# Designing a nanobody against an Azospirillum DUF3850 protein

The target is a DUF3850 domain-containing protein from Azospirillum.

Target sequence: MADTRLHELKADPTPFSDIVSGRKRAEVRRDDRGFQVGDKLFLCEFDRQTQTYSGRQCCAQITHIQRDYGLPEGLVVLSVDVLSTLNVVPEAAGQTGGGGE

Starting nanobody, numbered sequentially along the chain: QVQLQESGGGLVQAGGSLRLSCAASGRTFGISIMAWFRQTPGKEREFVAAILWGDGTTLYADSVKGRLTISRGNAKNTVSLQMNVLKPDDTAVYYCAALQVTRSRLKTYWGQGTQVTVSS

Structure prediction before any mutation:
Amino acid sequence: MADTRLHELKADPTPFSDIVSGRKRAEVRRDDRGFQVGDKLFLCEFDRQTQTYSGRQCCAQITHIQRDYGLPEGLVVLSVDVLSTLNVVPEAAGQTGGGGE
Amino acid sequence: QVQLQESGGGLVQAGGSLRLSCAASGRTFGISIMAWFRQTPGKEREFVAAILWGDGTTLYADSVKGRLTISRGNAKNTVSLQMNVLKPDDTAVYYCAALQVTRSRLKTYWGQGTQVTVSS
């Protein structure tokens, strides 16, 4: 039996919102992690322009992986079921590393 | 900085039970998930169970589902792993982990680990 893994992944705001709303149930990812069916995804909303995490997070499970089938080399389509969502106030690390330091 | 302290490991016969505990201290604001992993020599750490701090949702590796139960402990920022019907294959060092969300990064903290040994 293969070991279950938990994968922490950044998610852009729009695709993140689409997943939590239920409109989006697939994730296109480079398979640099060895994804397997049954693995858990911990999607963390990340704004690439500000380089910050919002605190919104989504836990999902991989139910299917489409490989090859005309996809560009290295890419897979992950079918996901959303298990839960979180909205956590981020720890204020910027205050400890702010300009006066 | 978050410090994690595991306890409750030990030697137990197959079919027996153990209860592991993990307490987080230090700058614990922003912790979103606490989890247990386990590791045998020569292998990568294997996910065991997690609990999401918001709604209390629990997650389990397929290999432990139905036998191991993660829950919040009695003390603040504490999680427990109740381990029932233990098998020799459950022998490992069990590590507590906490994921903290900061504005600029996700940070995972690890405990020192506690040995669980299940004899036949």

Every structure here is computed, and every verdict on binding comes from a predicted interface score, not a measurement.

## The CDR loops and the target's strands

The first design makes three mutations in the starting nanobody, our parent: S32L, L99Y and R103V. In CDR1, S32 hydrogen-bonds to the target's Q57 and touches V88. In CDR3, L99 rests on target residues E8 and F42, and R103 pairs backbones with the target's Y53. The design is predicted to bind far more weakly. No reliable pose emerges, and the loss cannot be pinned on any one mutation.

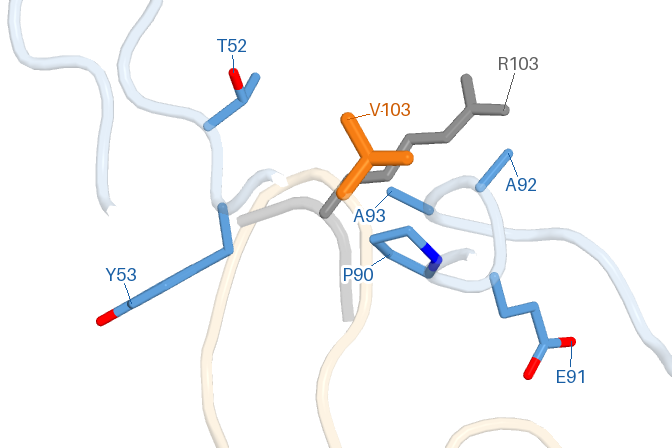
R103V near the target's T52, Y53 and P90, with the old side chain gray, the new one orange and target residues blue. These views use one predicted model apiece and draw its polar contacts as dashes; some don't hold up in repeat predictions, and the text doesn't count them.

T57S removes a methyl group in CDR2, where the threonine both hydrogen-bonds to the target's S84 and nestles against it. This comes out behind in the prediction. Serine keeps the bond but loses the packing, the pose shifts, and the binder's L52 and V101 leave the target's L86 and P90. The methyl probably helps seat the loop.

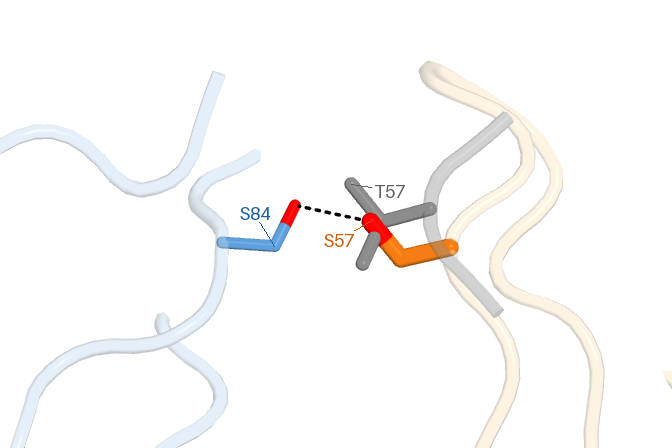
T57S beside the target's S84.

Next come L52V, L99N and V101W, at residues that cover the target's L86, E8 and F42, and P90, respectively. Together they are predicted to weaken binding severely, and the model cannot place the nanobody with confidence. Trimming two nonpolar side chains while enlarging another may spoil the fit.

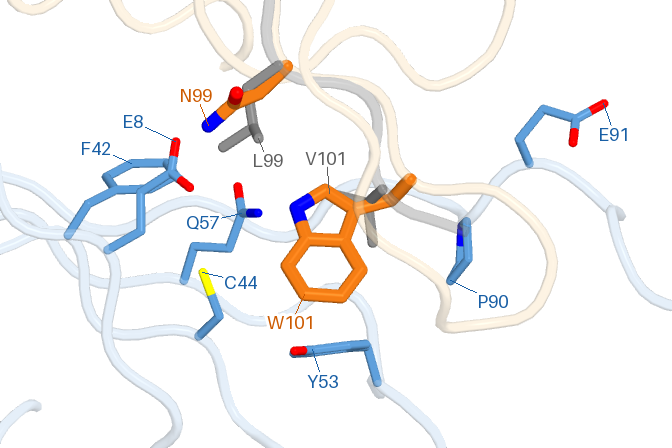
V101W and L99N, laid onto the parent's pose, near the target's E8, F42, Y53 and P90.

V101G strips away the CDR3 side chain that leans on the target's P90. The design is far inferior by the score and has no dependable pose. Glycine offers little nonpolar surface and adds flexibility, either of which could unsettle the loop.

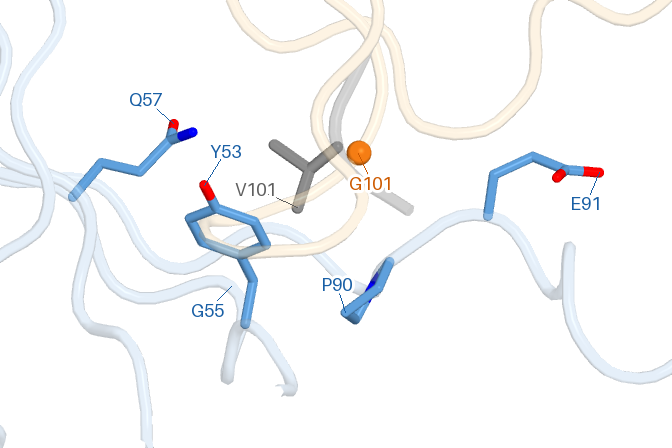
V101G, laid onto the parent's pose, near the target's Y53, Q57 and P90.

I33L, L106Q and T108I arrive together. The parent's I33 touches the target's F42, L106 lies against target residues C44 and Y53, and T108 hydrogen-bonds to the target's E8. Predicted binding is weaker, with an uncertain pose. Isoleucine cannot make threonine's hydrogen bond, but the other two mutations could equally be responsible.

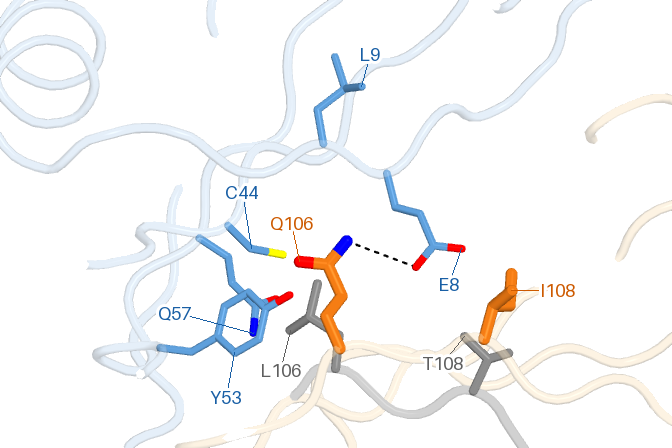
L106Q and T108I near the target's E8, C44 and Y53.

V101D puts a negative charge in place of the valine on the target's P90. It falls far behind in the prediction, without a trustworthy pose. Aspartate is costly to shield from water, and the target's acidic E91 is nearby. Together with the glycine result, this suggests that the position needs a nonpolar side chain.

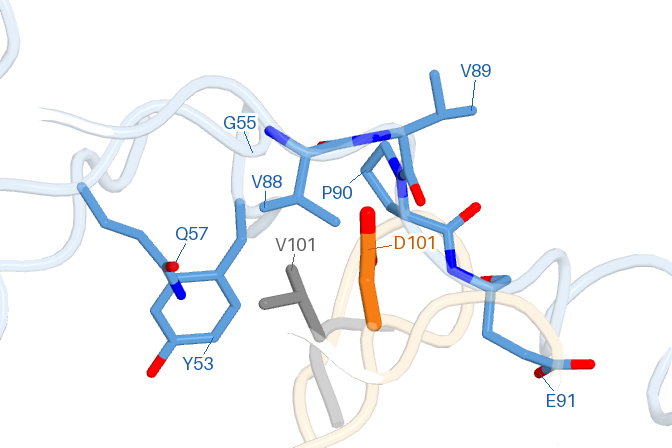
V101D, laid onto the parent's pose, near the target's Y53, P90 and E91.

G30A, V101I and S104P combine the P90 contact with two peripheral sites: the binder's G30 grazes the target's V88 and V89, and its S104 brushes the target's Q51 and Y53. The trio is predicted to bind much more weakly, and its placement is unresolved. Alanine and proline both restrict the backbone, so loop shape may be at fault, though the larger isoleucine is not ruled out.

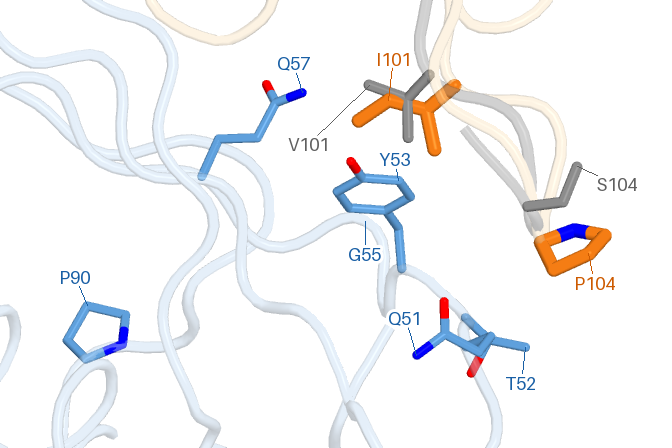
V101I and S104P near the target's Q51, Y53 and P90.

## Around the target's E8 and Q57

T108N swaps the threonine bonded to the target's E8 for another polar residue. The prediction is essentially level, so the parent stays. Asparagine only skims E8, while contacts elsewhere rearrange, with the binder's V101 moving from the target's P90 to Y53. The hydrogen bond from T108 appears dispensable.

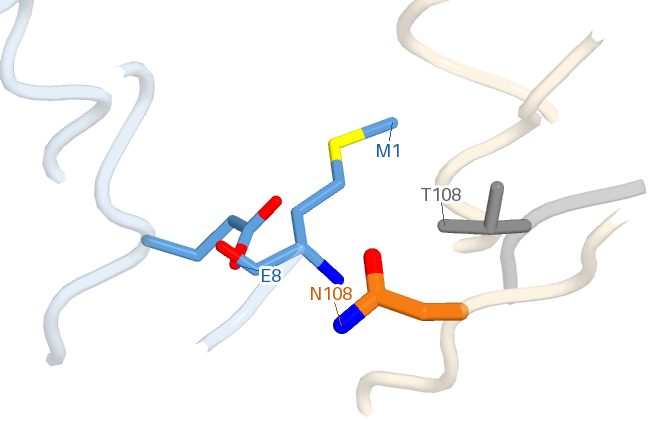
T108N with the target's M1 and E8.

S32D charges the CDR1 position that bonds to the target's Q57 and touches V88. This is predicted to weaken binding sharply, and no credible pose results. A carboxylate probably sits poorly among the target's nonpolar F42, L86 and V88, and it cannot donate a hydrogen bond as serine can.

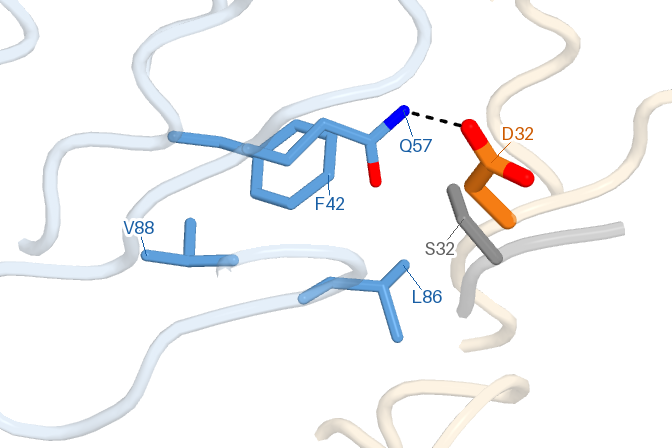
S32D among the target's F42, Q57, L86 and V88.

R27A, L106V and T108V replace a CDR1 salt bridge to the target's E91, the leucine on target residues C44 and Y53, and the hydroxyl bonded to the target's E8. The result is inferior by the score. With no settled pose, lost polar contacts and the shorter reach of valine at 106 both remain possible explanations.

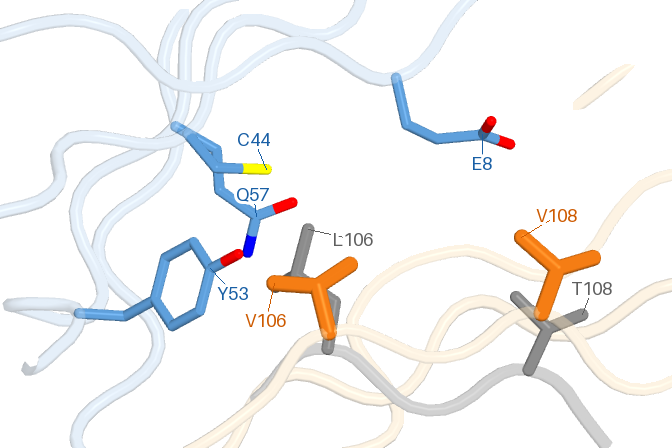
L106V and T108V near the target's E8, C44 and Y53.

R27H, S32Y and T108G alter the binder's polar links to target residues E91, Q57 and E8, respectively. This design comes out far behind in the prediction and lacks a convincing pose. Since S32D is so costly alone, the loss of that serine is a suspect, but nothing here isolates it.

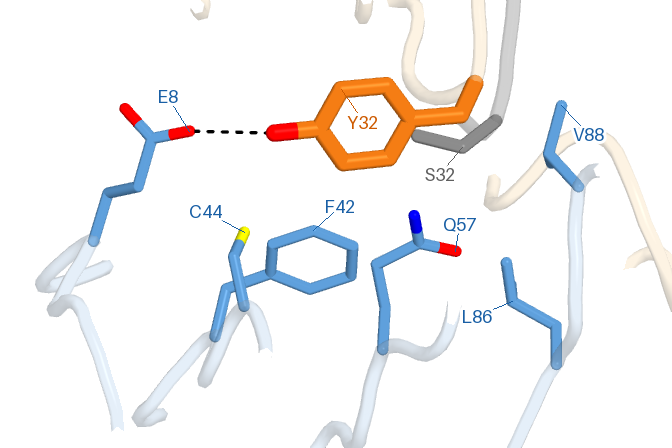
S32Y near the target's F42, Q57, L86 and V88.

L106T puts a small polar residue where leucine covers the target's C44 and Y53. Predicted binding hardly changes, and the mutation is not kept. Threonine gives up C44, stays on Y53, and now touches and hydrogen-bonds to the target's E8. The new polar contact may offset the lost packing.

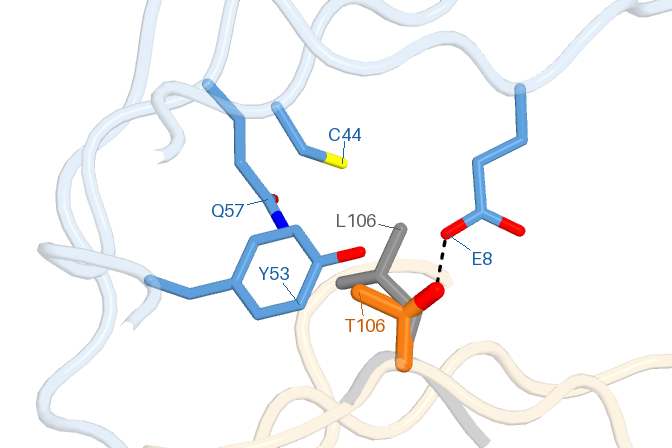
L106T with the target's E8, C44 and Y53.

## The surface around the target's F42 and C44

S32F replaces the serine next to the target's Q57 and V88 with an aromatic ring. It is predicted to bind more weakly. The ring does find room against target residues Q57, L86 and V88, but the hydrogen bond is gone. Extra nonpolar contact apparently does not make up for it.

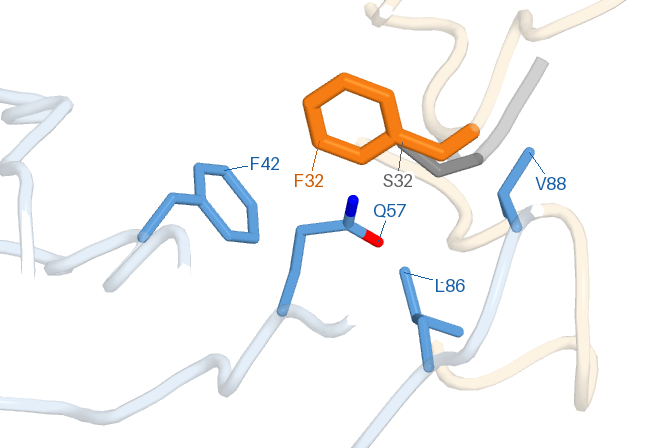
S32F among the target's F42, Q57, L86 and V88.

L52F enlarges the CDR2 leucine that sits on the target's L86. By the score, it is inferior to the parent. Phenylalanine keeps L86 and also reaches the target's F42 and C59, while the binder's V101 loses the target's P90. These contacts do not clearly explain the decline, and a broader footprint is no guarantee of a better fit.

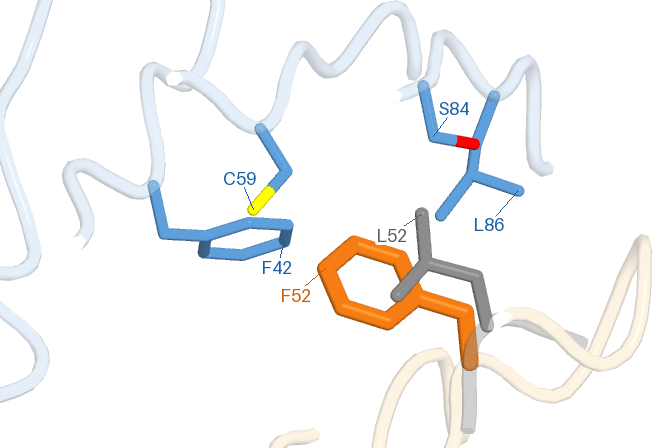
L52F with the target's F42, C59, S84 and L86.

L106R brings a long, positively charged side chain to the leucine's place on the target's C44 and Y53. It is predicted to strengthen binding greatly, and this design becomes the parent. Arginine retains both packing partners, hydrogen-bonds to Y53 and forms a salt bridge with the target's E8. Its hydrocarbon stem likely does leucine's job while its tip satisfies the acid, so it avoids the trade that threonine makes. The binder's V101 loses the target's P90 here too, so that particular contact seems unnecessary.

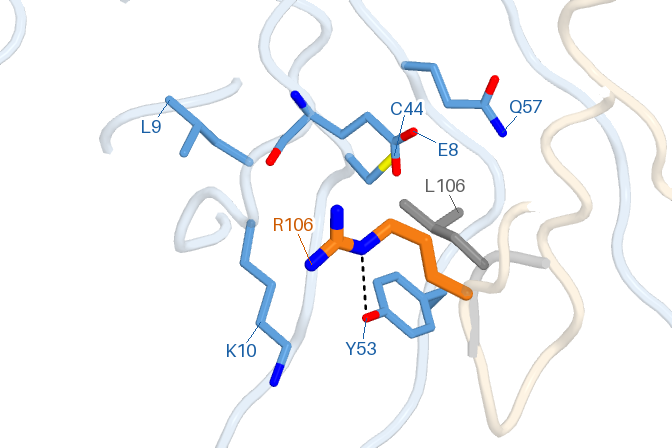
L106R with the target's E8, C44 and Y53.

## The CDR3 edge and the central contacts

S104Y, made on the R106 parent, enlarges a serine that only just reaches the target's Q51 and Y53. The two designs are about even in the prediction, and the parent is unchanged. Tyrosine settles against the target's T52 and A93, an edge that may be too exposed for added contact to count for much.

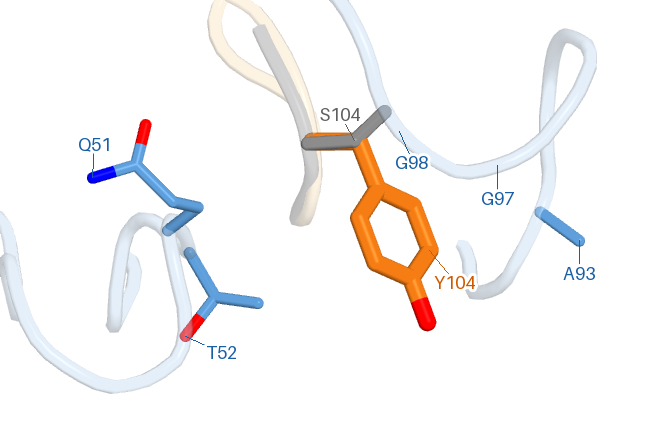
S104Y near the target's Q51, T52 and A93.

S32T adds a methyl group to the serine that hydrogen-bonds to the target's Q57. The design is predicted to bind far more weakly. Threonine touches the target's Q57 and V88 but makes no hydrogen bond, despite having a hydroxyl, and the binder's L52 slips off the target's F42. Branching may keep the hydroxyl from lining up. Size alone is an unlikely explanation, since phenylalanine costs less on the earlier parent.

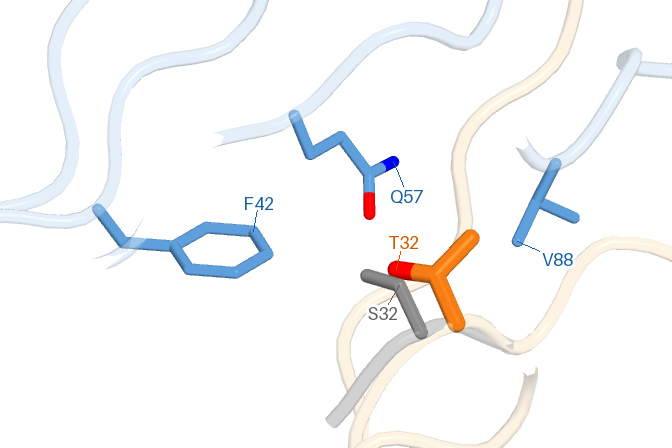
S32T with the target's F42, Q57 and V88.

S32R, L59V and R106I change the serine bonded to the target's Q57, a CDR2 leucine lying on target residues K40 and C59, and the arginine paired with the target's E8. The combination lands far behind in the prediction, with no clear pose. Isoleucine cannot form the salt bridge and the serine is gone too, so there is more than one likely cause.

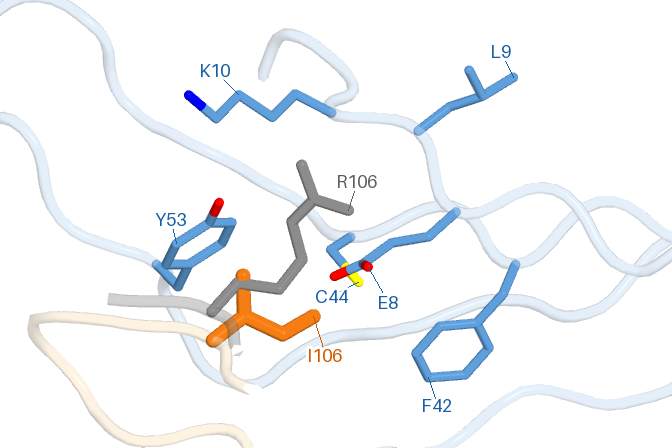
R106I near the target's E8, C44 and Y53.

I33L, L99Y and S104Y revisit the isoleucine on the target's F42, the leucine on target residues E8 and F42, and the serine near the target's Q51 and Y53. This design is predicted to bind more tightly, and all three mutations are kept. L33 stays on F42, Y99 spans the target's L6 and F42, and Y104 meets the target's T52. The binder's S32 also gains F42, while T108 loses its bond to E8.

Better packing around F42 is a plausible reason. S104Y is neutral alone, which points toward the other two or the combination, without separating them. Both I33L and L99Y appear in earlier losing designs, a reminder that a poor combination does not condemn each member.

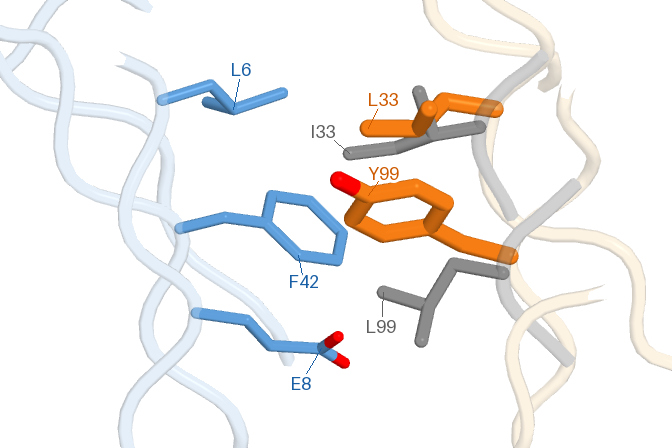
L99Y and I33L with the target's L6, E8 and F42.

## The interface as a whole

The best design overall carries I33L, L99Y, S104Y and L106R. It is predicted to bind far more tightly than the starting nanobody, with a confidently modelled interface.

Final sequence: QVQLQESGGGLVQAGGSLRLSCAASGRTFGISLMAWFRQTPGKEREFVAAILWGDGTTLYADSVKGRLTISRGNAKNTVSLQMNVLKPDDTAVYYCAAYQVTRYRRKTYWGQGTQVTVSS

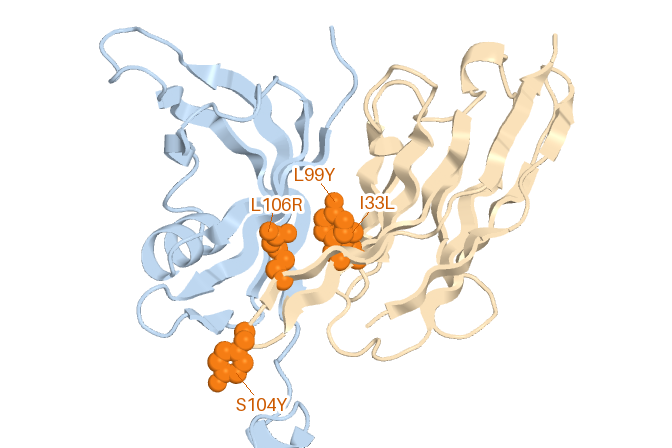
The final complex, with the target pale blue, the binder pale orange and side chains that differ from the start as orange spheres.

The predictions favor a binder that covers this target's strands with nonpolar side chains and places a few polar groups precisely. The clearest preference is arginine at binder position 106, long enough to lie on the target's C44 and Y53 and charged to pair with E8. At binder position 32, they favor serine, bonded to the target's Q57. The binder's L33 and Y99 suit the target's F42 as a set with Y104, and V101 supplies nonpolar contact beside the target's Y53.

In CDR2, the predictions favor leucine at 52 on the target's L86 and threonine at 57 on its S84. The backbone pairing of the binder's R103 with the target's Y53 and the framework F47 on the target's T4 and L6 are present at both start and finish, though neither is tested alone. Binder positions 104 and 108 look more forgiving.

The changes to avoid, by these predictions, are replacing the binder's S32, even with threonine, putting glycine or aspartate at 101, trimming T57 to serine and enlarging L52 to phenylalanine.